# Side-chain preferences of a minibinder against RsfS

A tryptophan on a β-strand lies at the centre of the site examined here on the target, ribosomal silencing factor RsfS from Coriobacteriales. Structures and effects on binding alike are computed, reflecting a prediction of the interface rather than a measurement.

Target sequence: MAVTPLELAKAAAVAADDKKATDLVLIDLCEASDVCDYFLICTAANAPQMDATVDAICEKVGANCGEKPLSIEGRAQTGWVLMDYGAVVVHVFRPEAREYFRLENLWGDAPRVDLS

Starting binder: MSEAERAAERYLKKVKKRDVRLAFKLYMLLYGSGYLSEEERRREAREAREEFEEASREYPSSVRRLGEIILREIER

The predicted pose of the binder on its target:
């Protein structure tokens, strides 16, 4: 049975949380944009944790959803990695890059999904 | 906020779904950190330019202009 974009996004969020990523935000773009259905944004403290977070997301989404990323852009060294699952886009930032880009502010009016 | 930064934010909101990855790549390179070597940065800029030229063929000139503003700053 096919997994919904929301279920995929939540699986990615669980994996990121398991690796101690912080400031997780899941943005619901279904009505606000043609770009994708969800952005998941999170913070990893350093490059090794960022790599671990990306790997954990790949493993969890693969195991739970049967999906692999269409592409992965960026590098842990630059402080931003993007994982494109089509309807869900995951952003993993180092803290300084998170504050510099302020990506979630571009969609400040879009609903957030409660992950607590 | 610079002209290129404003252009990047607008471009990201105007591209089609298939080009979202490229739009974020441009945004990433524009704001880049000191983490890439100069050679790596230049290679990434050339690759992004090539991808942009292919992707932008069907966009209105107003949208293409936004991408051009971003790329010229990245290539500086």
């Amino acid at each position: 049975m096919a997994v919904t974009p929301l279920e995929l996004a939540k699986a990615a969020a669980v994996a990121a949380d398991d690796k101690k990523a912080t400031d997780l935000v899941l943005i619901d773009l279904c009505e606000a944009s043609d770009v994708c259905d969800y952005f998941l944004i999170c913070t990893a403290a350093n490059a090794p944790q960022m790599d671990a977070t990306v790997d954990a997301i790949c493993e969890k989404v693969g195991a739970n959803c049967g999906e692999k990323p269409l592409s992965i852009e960026g590098r842990a060294q630059t402080g931003w990695v993007l994982m494109d699952y089509g309807a869900v886009v995951v952003h993993v930032f180092r803290p300084e890059a998170r504050e510099y880009f302020r990506l979630e502010n571009l969609w400040g009016d879009a609903p957030r999904v409660d992950l607590s | 906020m610079s002209e290129a930064e404003r252009a990047a934010e607008r471009y990201l909101k105007k591209v089609k779904k298939r080009d979202v990855r490229l739009a974020f790549k441009l945004y990433m390179l524009l704001y880049g950190s000191g983490y890439l070597s100069e050679e790596e940065r230049r290679r990434e800029a050339r690759e992004a330019r090539e991808e942009f030229e292919e992707a932008s063929r069907e966009y209105p000139s107003s949208v293409r202009r936004l991408g051009e503003i971003i790329l010229r700053e990245i290539e500086r």

Initially, binder helix 2 places Phe24, Tyr27 and Met28 against that tryptophan, target Trp80. Helix 1 meets target Leu106 and Trp107, and helix 3 forms salt bridges with target Arg75. Each round applies its swaps to the parent sequence, the best binder so far, and is compared with it.

## The loop after helix 1 and its flanking helices

Round 1 introduces K17R and L36Y, which together are expected to enhance affinity. Binder Arg17 keeps the lysine's contact with target Val35 and adds a salt bridge to Asp37, plausibly through the longer reach of its guanidinium group. Binder Tyr36 finds no stable partner, whereas leucine grazes target Arg75 and Thr78. Elsewhere, binder Arg21 and Lys25 gain contacts with target Ser71 and Glu73, respectively, while target Arg75 loses both its salt bridge to binder Glu44 and its like-charge approach to binder Arg43. Both swaps enter the parent sequence.

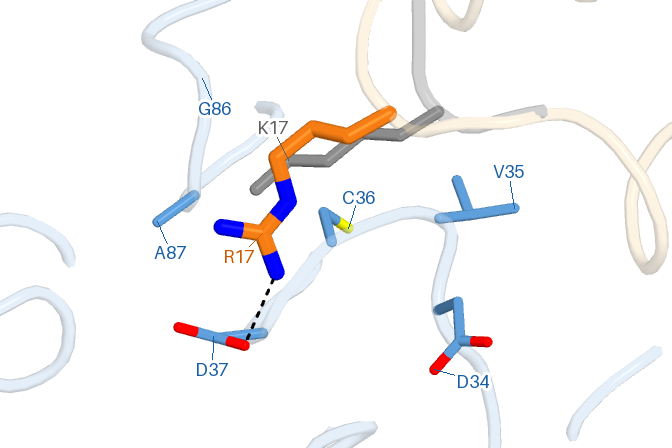
K17R near target Val35 and Asp37, with the old side chain gray, the new one orange and target residues blue. Dashes in these pictures mark polar contacts in a single prediction; the description keeps to bonds found in a majority of the models.

In round 2, K13M, R17F and E40Q are expected to reduce affinity sharply. The swaps remove the charges that pair with target Asp37 and Arg75, which may explain why the binder cannot be placed reliably.

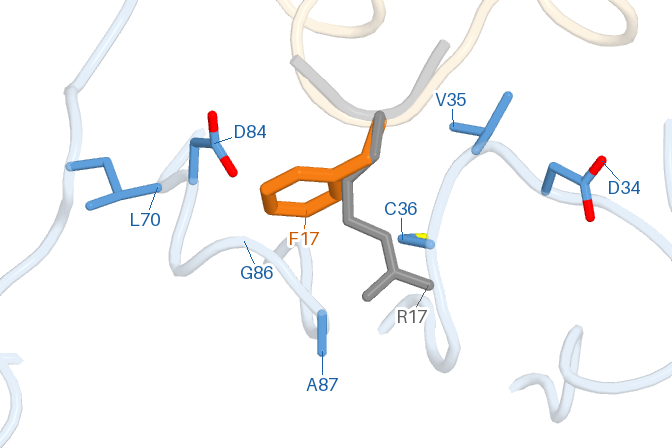
R17F, overlaid on the parent's pose, near target Val35, Cys36 and Asp84.

Round 3 pairs F24L with K25R, and lower affinity is expected. Binder Phe24 fits among target Phe39, Trp80, Leu82, His91 and Leu103; leucine reaches only Leu82 and His91, suggesting an underfilled pocket. Binder Arg25 merely brushes target Glu73, and binder Arg21 loses target Ser71.

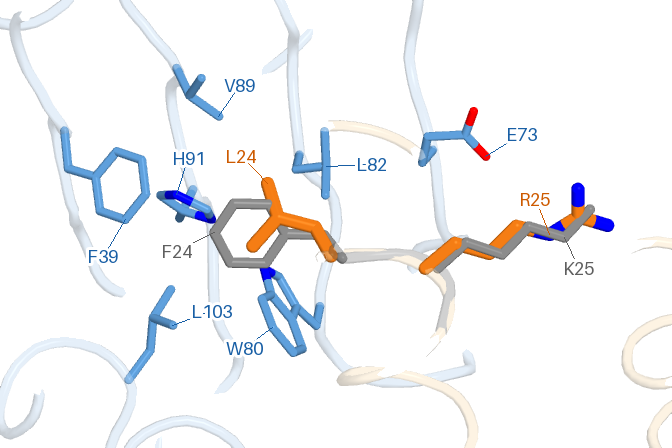
F24L and K25R with target Phe39, Glu73, Trp80, Leu82 and His91.

R17V and Y31W, in round 4, are expected to reduce affinity. Valine cannot ion-pair with target Asp37, and tryptophan adds bulk where binder Tyr31 meets target Tyr100 and Phe101. Either could matter, as the variant's position is uncertain.

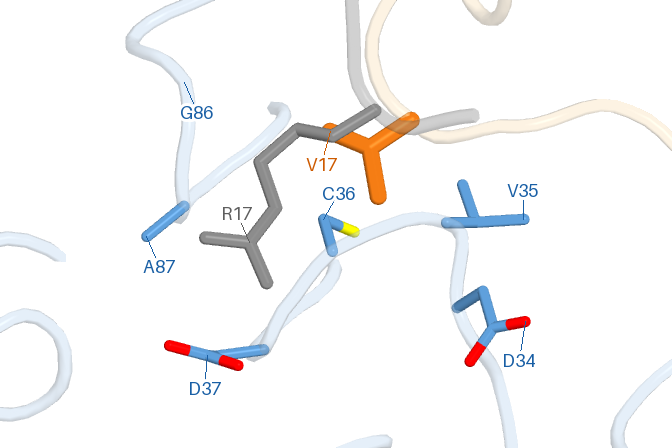
R17V beside target Val35, Cys36 and Asp37.

Round 5 combines L12I, R17Y and F24W, with a large expected drop in affinity. No dependable complex emerges. Possible causes are the lost salt bridge to target Asp37, crowding in the pocket around binder position 24, and a β-branched residue replacing the leucine against target Trp107.

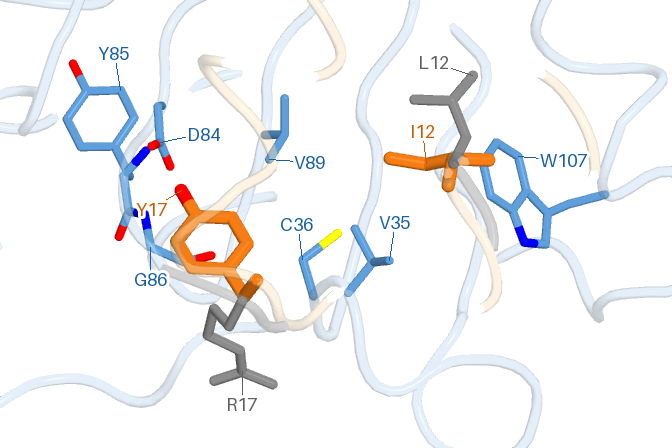
R17Y and L12I, overlaid on the parent's pose, near target Val35, Asp84 and Trp107.

For round 6, K13W, Y27I and Y35T are expected to reduce affinity greatly. In the parent sequence, Lys13 hydrogen-bonds to the backbone of target Leu106, Tyr27 lies against target Trp80 and Leu103, and Tyr35 touches target Thr78. The new contacts are unresolved, but the smaller replacements for the tyrosines probably cover less surface.

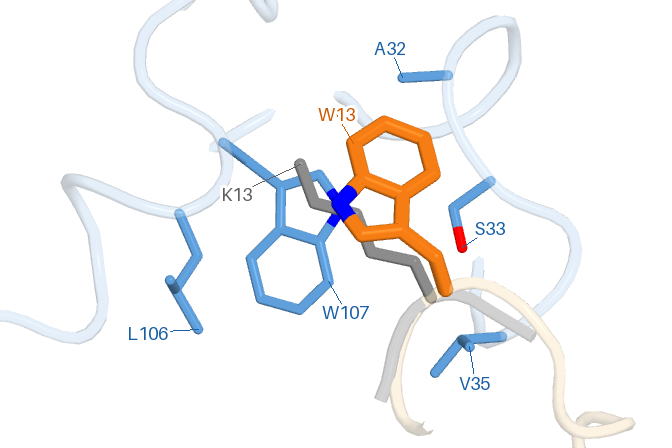
K13W, overlaid on the parent's pose, near target Val35, Leu106 and Trp107.

## The central pocket and its polar rim

Round 7 makes F24L, M28A and Y35V, and much weaker affinity is predicted. All three side chains shrink, including the phenylalanine and methionine bordering target Trp80. Lost hydrophobic packing may be why the binder finds no clear placement.

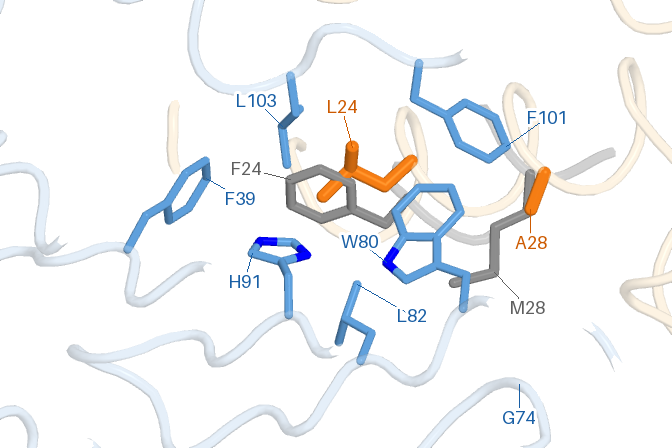
F24L and M28A among target Phe39, Trp80, Leu82 and Phe101.

With F24N and E40H, round 8 is expected to reduce affinity severely. The geometry is uncertain, but asparagine would put a polar amide in a largely nonpolar pocket, and histidine gives up the negative charge facing target Arg75.

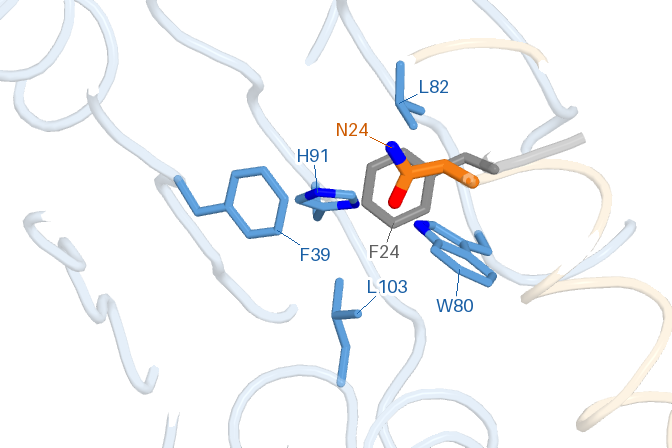
F24N with target Phe39, Trp80, Leu82, His91 and Leu103.

Round 9 brings K13S, R17G and R18G, for an expected reduction in affinity. Binder Arg18 has no lasting target contact to lose, whereas Lys13 and Arg17 engage target Leu106 and Asp37. Adjacent glycines may also loosen the loop, though the modelled complex is too uncertain to confirm this.

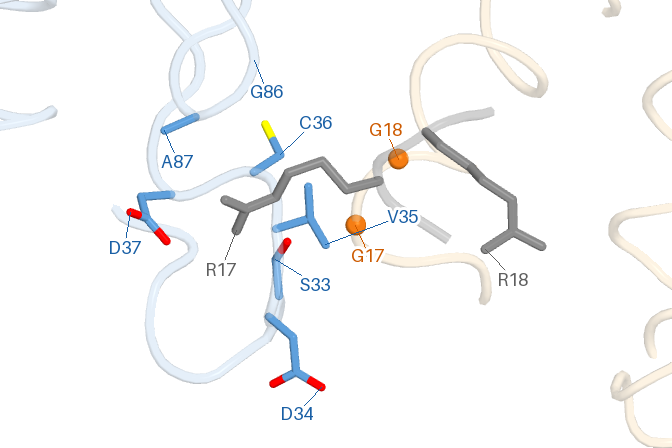
R17G and R18G near target Asp34, Val35 and Asp37.

## Helix 2 and the aromatic edge

In round 10, R21K and Y35F are expected to reduce affinity. Binder Lys21 still touches target Glu73 but lacks the arginine's salt bridge to it and its contact with Ser71; binder Lys25 also loses Glu73. Binder Phe35 rests on target Thr78 just as tyrosine does, so the cost more likely arises at position 21.

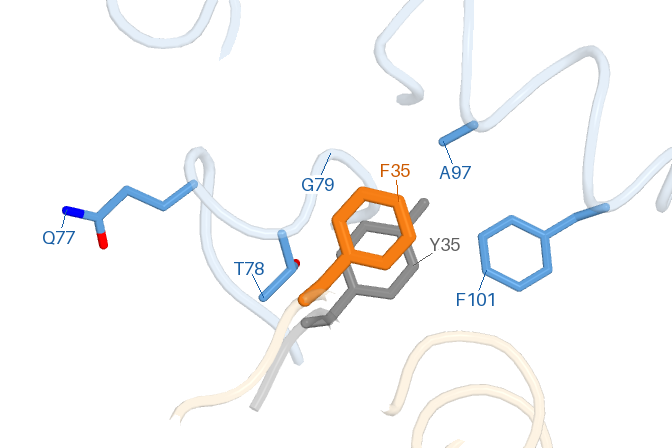
Y35F near target Gln77, Thr78 and Phe101.

Round 11 combines K13R, Y31L and Y35F and is expected to enhance affinity substantially. Binder Phe35 now reaches beyond target Thr78 to Ala97, Tyr100 and Phe101. Binder Leu31 retains the backbone hydrogen bond to target Tyr100 and the contact with Phe101, but gives up packing against Tyr100. Since Y35F gains no such reach in round 10, the smaller leucine may be making room for the ring.

Binder Arg13 keeps the hydrogen bond to the target Leu106 backbone but no longer packs against Leu106 or Trp107, which gain contacts with binder Tyr27 and Phe24, respectively. No swap can be credited alone, and all three join the parent sequence.

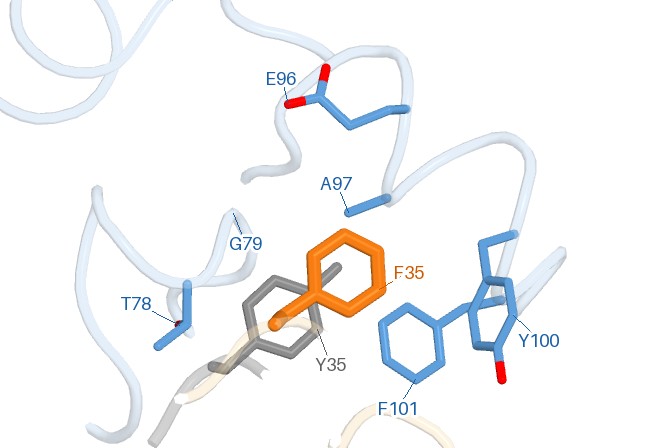
Y35F with target Thr78, Ala97, Tyr100 and Phe101.

Y27I, F35I and E58R follow in round 12, with a steep expected fall in affinity. Binder position 58 has no consistent target contact, but the rings of Tyr27 and Phe35 both meet target Phe101. Isoleucine probably cannot replace their broad faces, and the binding arrangement becomes uncertain.

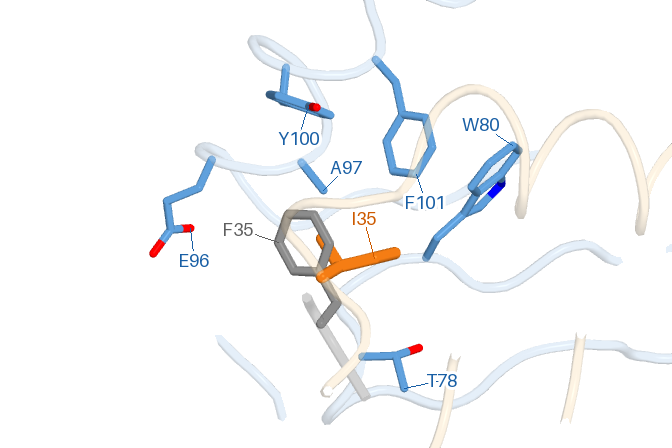
F35I near target Thr78, Tyr100 and Phe101.

## Across the binding face

Round 13 tests R17G, F24L and F35V, which are expected to reduce affinity markedly. In the current parent sequence, Arg17 pairs with target Asp37, hydrogen-bonds to the Val35 backbone and also touches Cys36 and Gly86. Removing that side chain while shrinking both phenylalanines plausibly explains the absence of a well-defined complex.

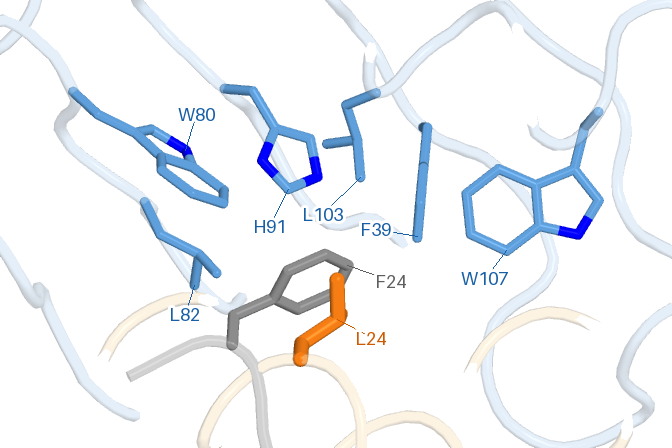
F24L among target Phe39, Trp80, Leu82 and Trp107.

In round 14, L12Y, Y27L and R43Y give much lower predicted affinity. The swaps enlarge a residue that only skims the target, remove the ring lying on target Trp80, Phe101 and Leu106, and eliminate a positive charge near target Arg75. Any relief of repulsion appears insufficient, though no reliable structure shows why.

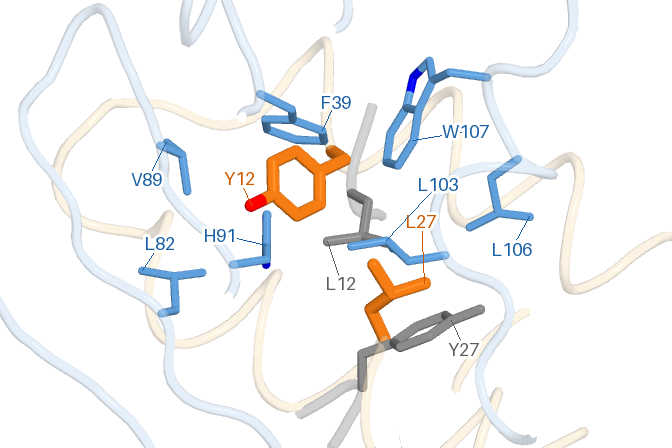
L12Y and Y27L near target Leu103, Leu106 and Trp107.

F24I and F35I, in round 15, are expected to reduce affinity strongly. The binder's orientation is unresolved. Isoleucine preserves hydrophobicity, so the central pocket, the patch at target Tyr100 and Phe101, or both seem to require shape as well; β-branching may also strain helix 2.

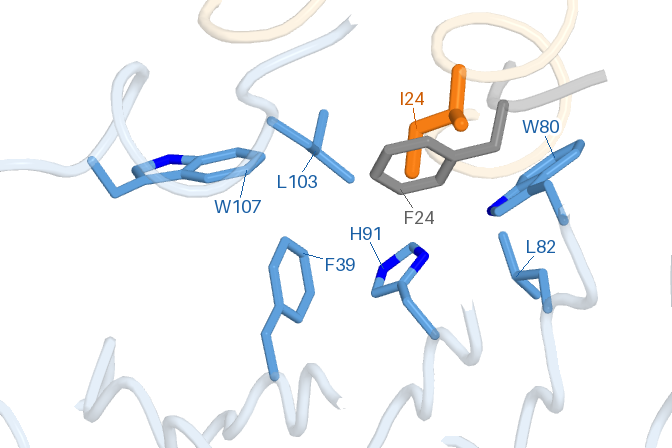
F24I with target Phe39, Trp80, His91 and Trp107.

Round 16 introduces R17Y, R21N and G32I, and a major loss of affinity is expected. The arginines that pair with target Asp37 and Glu73 disappear, and isoleucine may crowd target Tyr100 and Phe101, which the glycine just grazes. The variant's own contacts cannot be assigned.

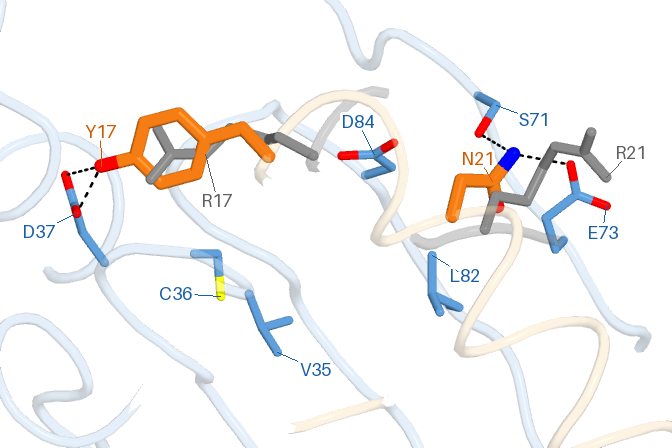
R17Y and R21N near target Val35, Asp37, Ser71 and Glu73.

For round 17, K25R, L31E and Y36M are expected to reduce affinity considerably. The parent residues touch target Glu73, Phe101 and Thr78, respectively. No trustworthy placement results, but a carboxylate against the nonpolar ring of target Phe101 is a likely liability.

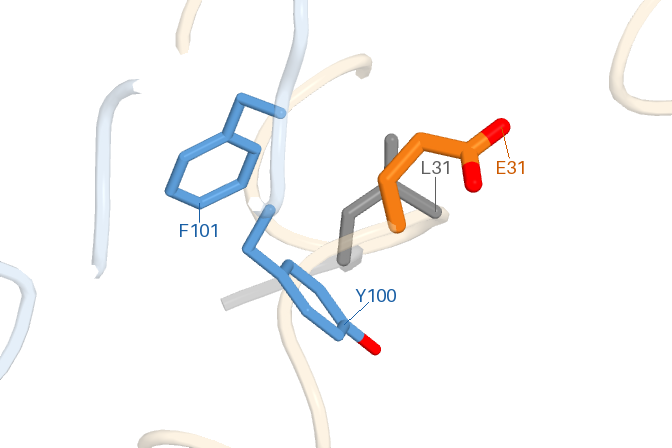
L31E beside target Tyr100 and Phe101.

Round 18 pairs F24W with K25R, and predicted affinity falls far below that of the parent sequence. An indole may be too large for the pocket that holds binder Phe24. The complex is poorly defined, however, and the swap beside target Glu73 may contribute.

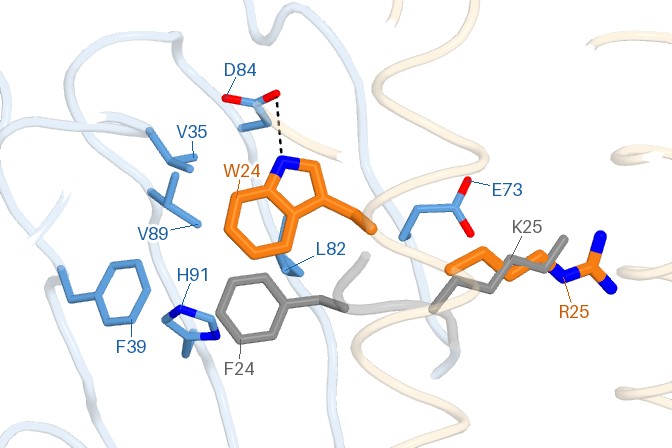
F24W and K25R with target Phe39, Glu73, Leu82 and His91.

## The assembled interface

The best design comes from round 11. It carries K13R, K17R, Y31L, Y35F and L36Y, has a confidently modelled interface, and is expected to have much higher affinity than the starting binder.

Final binder: MSEAERAAERYLRKVKRRDVRLAFKLYMLLLGSGFYSEEERRREAREAREEFEEASREYPSSVRRLGEIILREIER

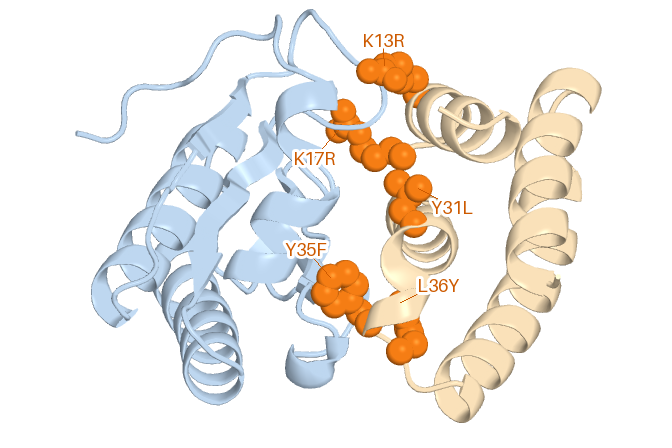
The final complex, with the target pale blue, the binder pale orange and side chains that differ from the start as orange spheres.

The predictions favor a hydrophobic core on binder helix 2: phenylalanine at 24 in the pocket beside target Trp80, with tyrosine at 27 and methionine at 28 alongside. Leucine at 31 together with phenylalanine at 35 suits target Tyr100 and Phe101. Around this core, they favor binder arginines at 17 and 21 facing target Asp37 and Glu73, a hydrogen-bond donor at 13 for the target Leu106 backbone, and glutamates at 40 and 44 near target Arg75.

They disfavor designs that resize Phe24, replace the rings at 27 or 35 with smaller branched side chains, put polar groups on the hydrophobic patches, or remove the rim's salt bridges. Because every round changes several residues, these preferences are firmer for combinations than for any single swap.